The target is an anti-sigma factor antagonist from a Planctomycetota bacterium, possibly one domain of it: MAELFRTQPVEGSHERYELSLSGRIYADSAPALKEHLIGLADKGLKQLLVDGSELEQIDSSGLNVFVHLLKKIRPEGGKIVFYGLNDNIRRVFSITKLETVMGVEADRAAAAGSLGS

The starting binder is an antibody Fv: VH: DVQLQESGPSLVKPSQTLSLTCSVTGDSIKGKALSWIRKFPGNRLEYMGYVALADFPVYNPSLKSRISITRDTSKNQYYLDLNSVTTEDTATYYCANGGGDYWGQGTLVTVSA VL: DIVLTQSPATLSVTPGNSVSLSCRASQSIRNYLHWYQQKSHESPRLLIKFASTLESGIPSRFSGSGSGTDFTLSINSVETEDFGMYFCQQEYNEHPTFGGGTKLEIK

Structure prediction before any mutation:
């Protein structure tokens, strides 16, 4: 329950964070995740690397968290990139157009590379 | 079954705003995405823009100052507004769902004085 | 913008023969390339997503291949219903684009 998500800064950076997701992110957990990520954006988060390798399910409430974060950081050149998503979640990203608005990569190296340019 | 249908004027004068509606039946548009695409005379397709989940619009940079894509979930409709049209905006206009597997029939809009 | 160049512009074929249509991207788009068919007076029809995944309801004589910058749509044993326009479309970045199209016509 308390470990549905965890963040840590990427070494030596106050603008890039890694977020690890696990389990199911629904309407009951989405508000806490949103409050946490928006708080980091207020402190200067510009780039978010999302480890979804342990994420089982996410609904529109959970996905909306990331859209709200993107709206906040994108004017400053901010980006969000996911990796490790299972096939069902990748399909949802495709049909909602989140895959074209945010990055979706197979692994961490590719995802980090897409942020580093 | 999901169906999309474009509606709006078939003739618009230069400098006016072209306003089109995409009506969706067979499913709710809540939590979904939609795109607007147009086909010019000569069979060239242009991706005009889309609205992603949570009403997040993305527009073709060539249209960015003139285009707006919005929706009304209570009417199950999406809207395209294209400002300051010229004869070069004459095209058949389509709406398509986020997956690209459902398209409207298309509506021809002619921009002429 | 990512430019997609389709060739040939027109391809004439006798029904029963096989054809290949080319789409080339100005930069790598990995496998984020989709193929559409559009017949006269109809809306575009999605054939293939992600370079090679055949959409439900599309005949198996259609197939796609390629990655990076070079992509191919193949039609094995063309049927009379296959004549029309074919477009490739990329979704690699947030600004999707279409190729210029290939017209498939009866020889």

The site is mostly helical, spanning target residues Ser60 to Arg74 and Ser94 to Val101, with Lys97 in a loop and Glu105 on a strand. Numbering is sequential along each chain; binder residues are marked VH or VL, and all others are the target's. Every structure and binding change here is computed, and none is confirmed by measurement. Each variant is compared with the parent, the best design so far.

## VH 50, 55 and 98

VH Tyr50 contacts Lys97, Thr100 and Val101, VH Asp55 grazes Lys71, and the VH Gly98 backbone hydrogen-bonds to Lys97. Would VH Tyr50 to His, Asp55 to Glu and Gly98 to Leu together outcompete the parent?

No, the variant is predicted to lose badly. No reliable pose emerges, so the cause is unclear.

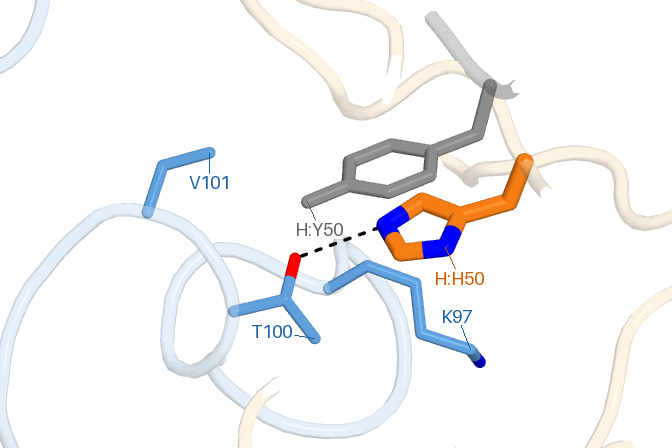
VH Tyr50 to His beside Lys97, Thr100 and Val101, with the old side chain gray, the new orange and the target blue. Each close-up shows one of several predicted models, with close polar atoms joined by dashes; the text follows the consensus of the predictions, so the two can differ.

## VL 94

VL Glu94 forms a salt bridge with Arg74 and a backbone hydrogen bond with Thr100. Would VL Glu94 to Asn mature affinity?

No, predicted affinity erodes sharply. The pose is uncertain, but neutral Asn cannot form the salt bridge, a likely cause.

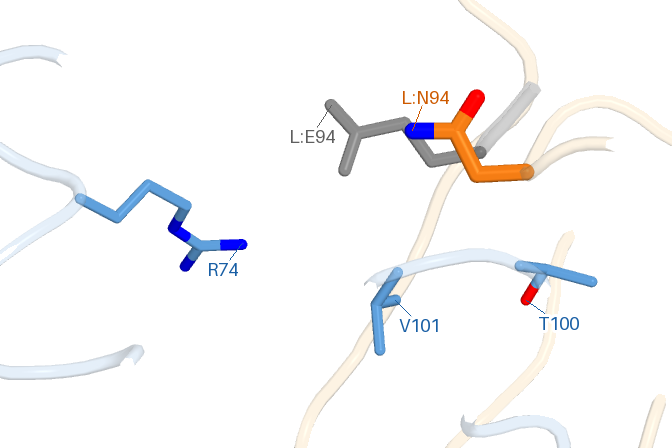
VL Glu94 to Asn near Arg74, Thr100 and Val101.

## VH 55

VH Asp55 only brushes Lys71. Would VH Asp55 to Tyr make binding worse or better?

Worse, by prediction. Without a dependable pose, contacts cannot explain this, though losing negative charge near a lysine may matter.

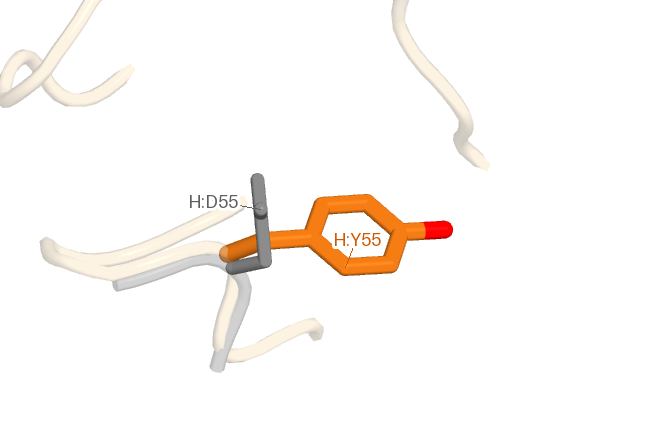
VH Asp55 to Tyr, with no target residue close enough to draw.

## VH 50, 52 and 99

VH Tyr50 and Ala52 both lie against Lys97, while VH Gly99 skims Ile95. Do VH Tyr50 to Thr, Ala52 to Val and Gly99 to Met affect binding?

They seem to: predicted binding weakens greatly. The complex cannot be placed reliably, and no one replacement can be blamed.

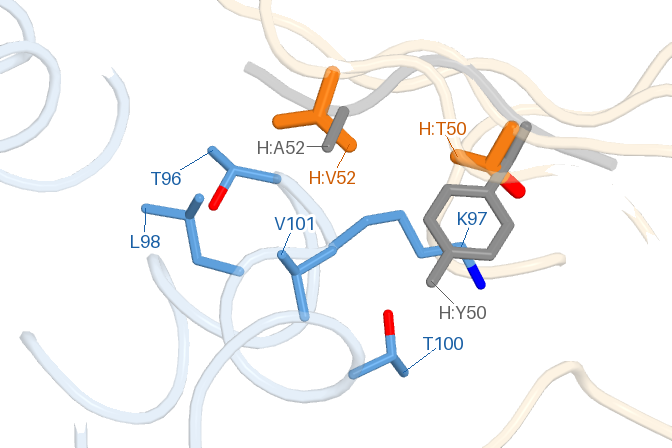
VH Tyr50 to Thr and Ala52 to Val, laid onto the parent's pose near Lys97, Thr100 and Val101.

## VH 52 and 53

VH Ala52 touches Lys97; VH Leu53 contacts Leu63, Leu98 and the Thr96 backbone. Might VH Ala52 to Tyr with Leu53 to Phe bind more poorly?

Yes, far poorer binding is expected. Two adjacent rings may crowd the site, though no trustworthy pose confirms it.

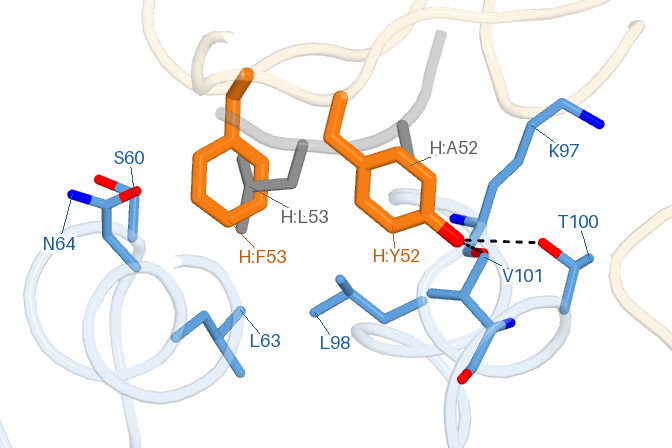
VH Leu53 to Phe and Ala52 to Tyr near Leu63, Lys97 and Leu98.

## VH 58

VH Val58 lightly touches Arg74 and Val101. Would VH Val58 to Asn outcompete the parent?

No, it plausibly loses by a wide margin, with no settled pose. Such faint contacts do not explain the predicted loss.

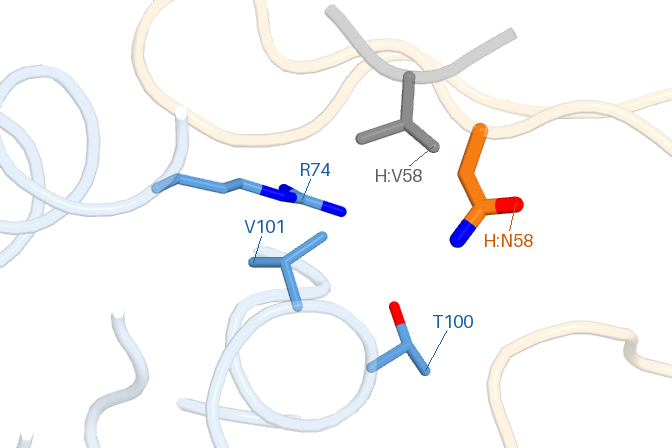
VH Val58 to Asn near Arg74, Thr100 and Val101.

## VH 31, 52 and 54

VH Gly31 grazes Thr96, VH Ala52 touches Lys97, and VH Ala54 meets Val67 while its backbone bonds to Lys71. Would VH Gly31 to Asp, Ala52 to Leu and Ala54 to Asn mature affinity?

Yes, predicted affinity rises greatly, and this becomes the parent. VH Asp31 reaches Ser60, VH Leu52 adds Val101, VH Asn54 hydrogen-bonds to Asn64, and VH Leu53 gains Asn64 and Val67. Better filling probably outweighs the lost backbone bonds to Thr96 and Lys97, though credit cannot be divided.

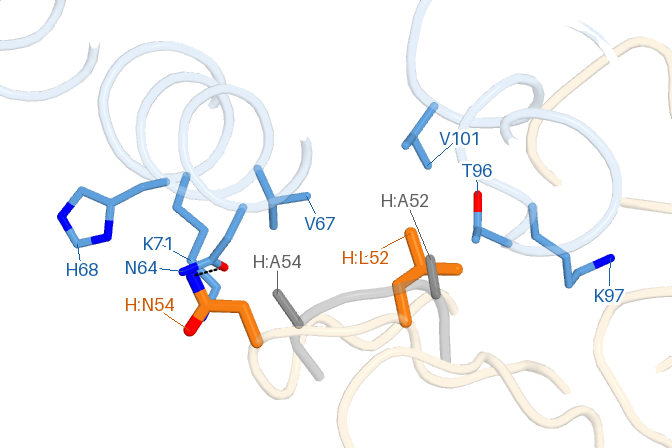
VH Ala54 to Asn and Ala52 to Leu near Asn64, Val67, Lys97 and Val101.

## VL 93 and 96

VL Asn93 brushes Thr100, and VL Pro96 has no lasting contact. Would VL Asn93 to Gln with Pro96 to Leu make binding worse or better?

Better, in the model, and both are kept. Each barely reaches the target, but VH Tyr50 now packs against Thr100 and VH Gly98 regains its bond to Lys97, suggesting an indirect effect.

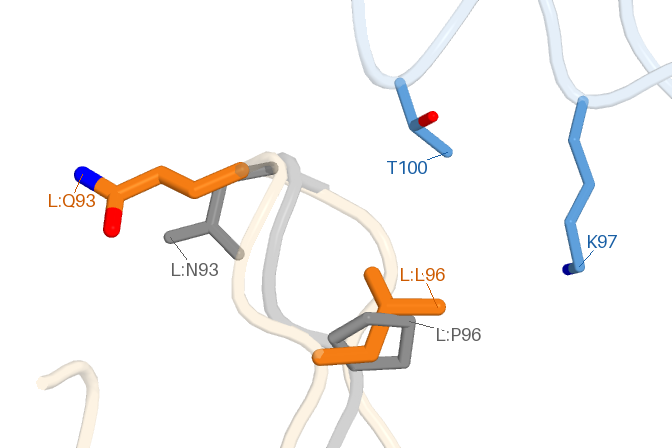
VL Asn93 to Gln and Pro96 to Leu near Lys97 and Thr100.

## VL 32

In this parent, VL Tyr32 only skims Glu99 and Val104. Does VL Tyr32 to Lys affect binding?

It seems to: predicted binding improves, giving a new parent. The lysine forms a salt bridge with Glu99, probably worth more than the ring's glancing contact.

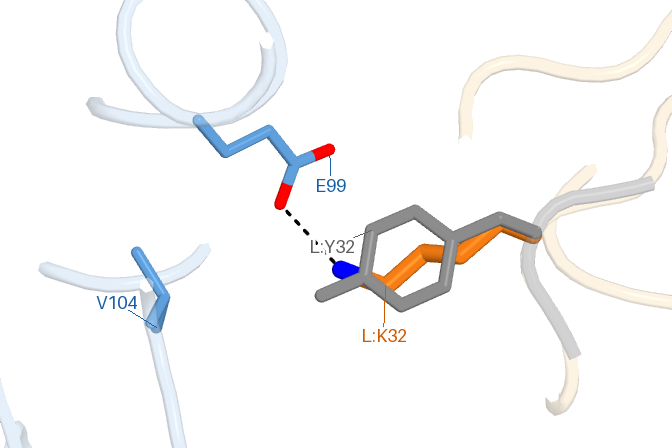
VL Tyr32 to Lys near Glu99 and Val104.

## VH 31 and 50

VH Asp31 hydrogen-bonds to Ser60; VH Tyr50 bonds to Thr100 and lies against Lys97. Might VH Asp31 to Gln with Tyr50 to Thr bind more poorly?

Yes, much poorer binding is expected. VH Gln31 touches Ser60 without bonding, and the short VH Thr50 loses steady contact. Either loss could be responsible.

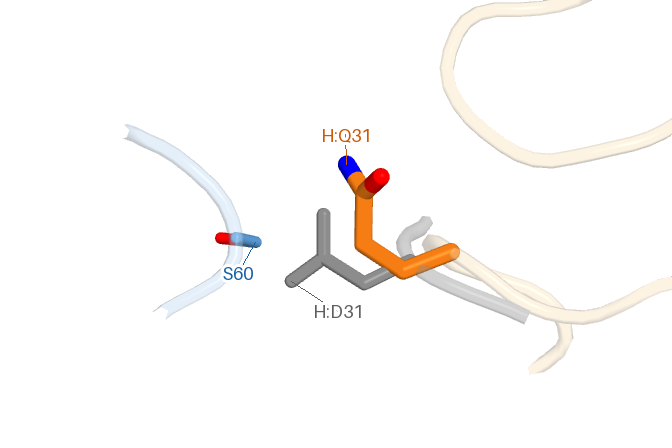
VH Asp31 to Gln beside Ser60.

## VH 50, 53 and 98

VH Tyr50 and Gly98 both contact Lys97, and VH Leu53 covers Asn64, Val67 and Leu98. Would VH Tyr50 to His, Leu53 to Ile and Gly98 to Ser outcompete the parent?

No, a heavy loss is predicted. VH Ser98 gains a bond to the Ile95 backbone, but VH His50 misses Thr100 and VH Ile53 trades Asn64 and Leu98 for Leu63. The new bond apparently cannot compensate.

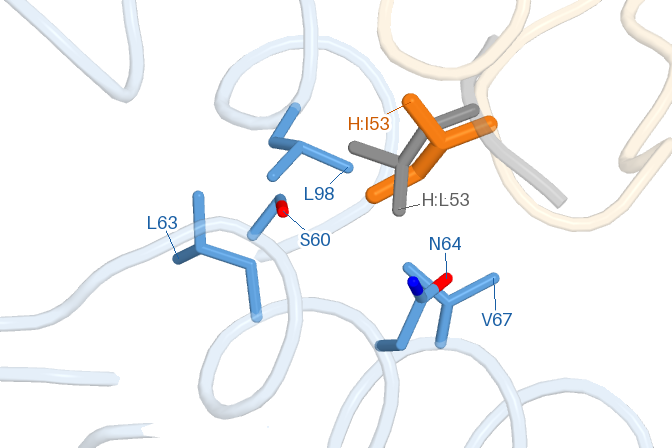
VH Leu53 to Ile near Leu63, Asn64, Val67 and Leu98.

## VH 50, 98 and 99

VH Tyr50 bonds to Thr100, VH Gly98 bonds to Lys97, and VH Gly99 grazes Ile95. Would VH Tyr50 to His, Gly98 to Asp and Gly99 to Ser mature affinity?

No, predicted affinity falls steeply. VH Asp98 keeps the backbone bond without adding a salt bridge, and VH Ser99 makes no steady contact. VH His50 again misses Thr100, a plausible contributor.

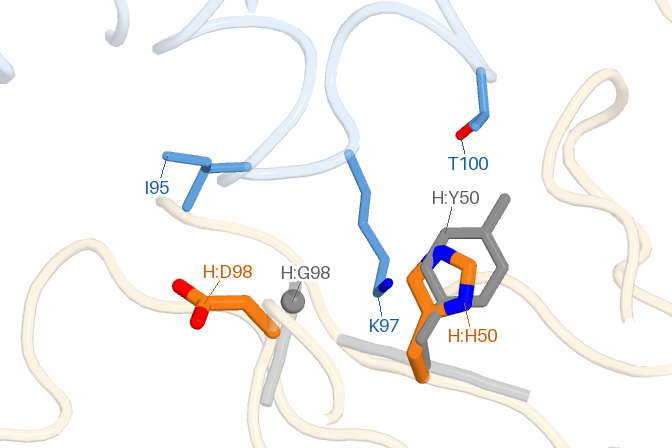
VH Gly98 to Asp and Tyr50 to His near Ile95, Lys97 and Thr100.

## VH 52, 53 and 56

VH Leu52 touches Lys97 and Val101, VH Leu53 covers Asn64, Val67 and Leu98, and VH Phe56 spans Val67, Leu70, Lys71 and Arg74. Would VH Leu52 to Tyr, Leu53 to Ile and Phe56 to Tyr make binding worse or better?

Far worse, by prediction. VH Tyr52 leaves Lys97, VH Ile53 leaves Asn64, and VH Tyr56 retains only Lys71. Bonds to Thr100 and Lys71 also vanish, suggesting that added bulk displaces the loop.

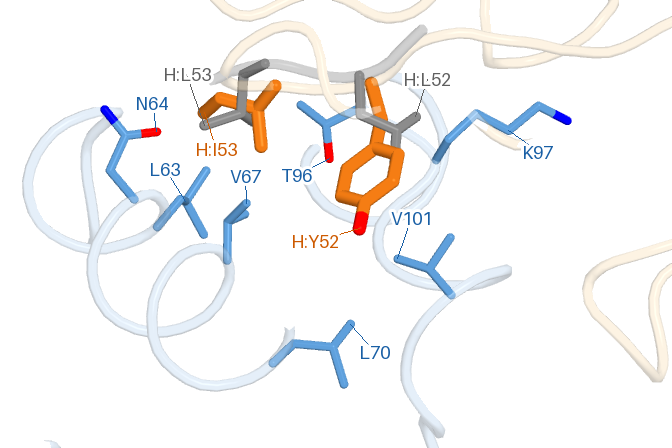
VH Leu53 to Ile and Leu52 to Tyr near Leu63, Val67, Lys97 and Val101.

## VH 31 and 52

VH Asp31 bonds to Ser60, and VH Leu52 rests on Lys97 and Val101. Do VH Asp31 to Thr and Leu52 to Trp affect binding?

They seem to: modelled binding weakens greatly. VH Thr31 loses Ser60. VH Trp52 spreads widely, even bonding to Asn64, but abandons Lys97 and Val101, while VH Leu53 and Asn54 lose Val67. The ring may gain contacts at its neighbors' expense.

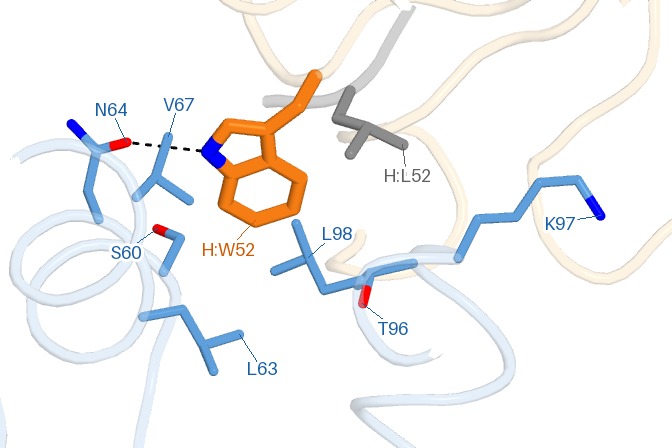
VH Leu52 to Trp among Ser60, Leu63, Asn64, Val67 and Leu98.

## VH 56

VH Phe56 packs against Val67, Leu70, Lys71 and Arg74. Might VH Phe56 to Val bind more poorly?

Yes, poorer binding is expected. Valine touches only Lys71, probably being too short to cover this hydrophobic patch.

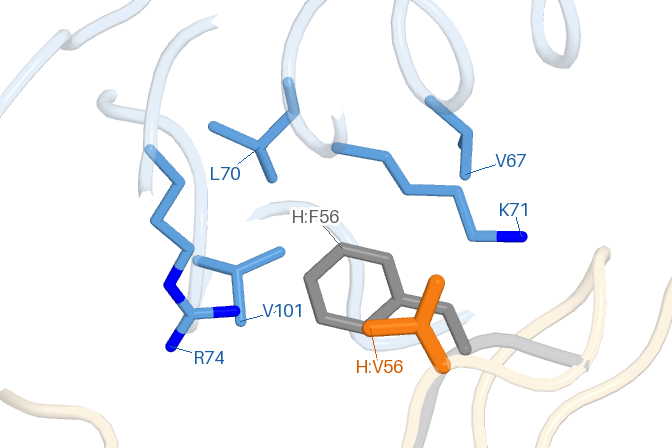
VH Phe56 to Val near Val67, Leu70, Lys71 and Arg74.

## VH 31, 58 and 98

VH Asp31 bonds to Ser60, VH Val58 brushes Val101, and VH Gly98 bonds to Lys97. Would VH Asp31 to Leu, Val58 to Tyr and Gly98 to Ser outcompete the parent?

No, it is predicted to fall far behind. Leucine's side chain cannot bond to Ser60, but with no credible pose the cause stays open.

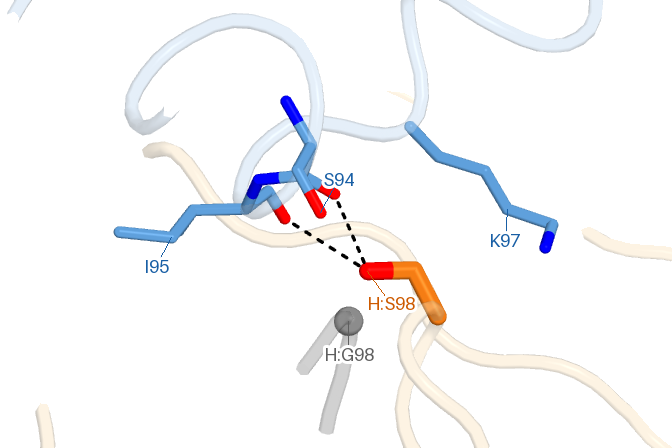
VH Gly98 to Ser near Ser94, Ile95 and Lys97.

## VH 50 and 56, VL 32

VH Tyr50 contacts Lys97 and Thr100, VH Phe56 covers the Val67 patch, and VL Lys32 pairs with Glu99. Would VH Tyr50 to Asn, VH Phe56 to Tyr and VL Lys32 to Asp mature affinity?

No, predicted affinity drops sharply. VH Tyr56 stays well packed and bonds to Arg74, but VH Asn50 merely grazes Lys97 and VL Asp32 brings negative charge beside Glu99. Lost contact and repulsion likely dominate.

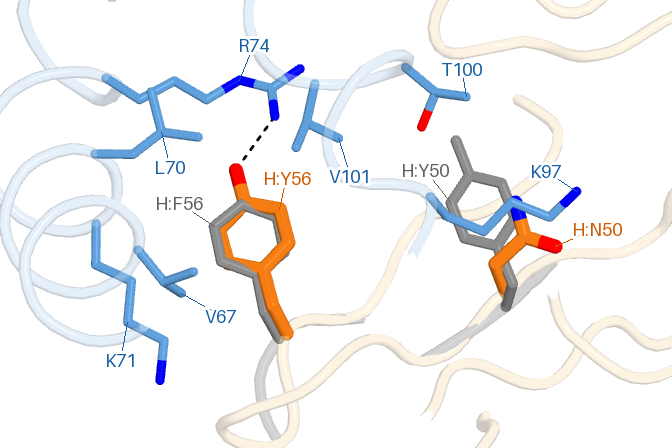
VH Phe56 to Tyr and Tyr50 to Asn near Val67, Arg74, Lys97 and Thr100.

## What the target wants

The best design, predicted to bind far better than the start, carries VH Asp31, Leu52 and Asn54 with VL Lys32, Gln93 and Leu96: VH: DVQLQESGPSLVKPSQTLSLTCSVTGDSIKDKALSWIRKFPGNRLEYMGYVLLNDFPVYNPSLKSRISITRDTSKNQYYLDLNSVTTEDTATYYCANGGGDYWGQGTLVTVSA VL: DIVLTQSPATLSVTPGNSVSLSCRASQSIRNKLHWYQQKSHESPRLLIKFASTLESGIPSRFSGSGSGTDFTLSINSVETEDFGMYFCQQEYQEHLTFGGGTKLEIK

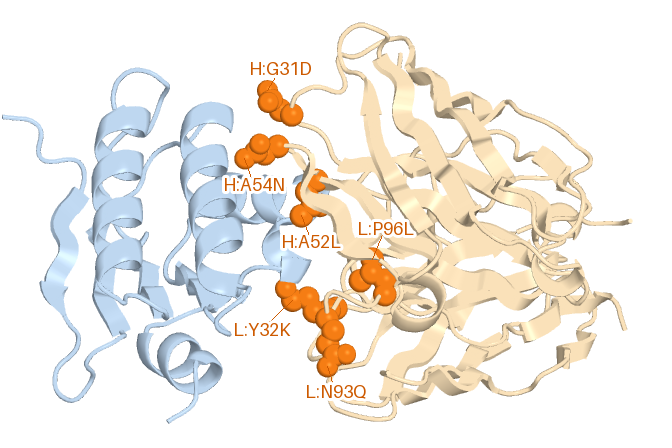
The final complex, with the target pale blue, the binder pale orange and changed side chains as orange spheres.

The predictions favor complementary charges: VL Glu94 for Arg74, VL Glu91 for Lys97, VL Lys32 for Glu99 and VL Arg30 for Glu105. They favor a ring at VH 56 over Val67 and Leu70, leucines at VH 52 and 53 against Val101 and Leu98, and small polar residues at VH 31 and 54, namely Asp for Ser60 and Asn for Asn64. VH Tyr50, bridging Lys97 and Thr100, and VH Gly98 appear worth keeping, although neither is replaced alone.

They discourage neutralizing VL Glu94, shrinking VH Phe56, and putting Tyr at VH 55 or Asn at VH 58. On evidence from combined replacements only, they also argue against rings at VH 52 and an acid at VL 32.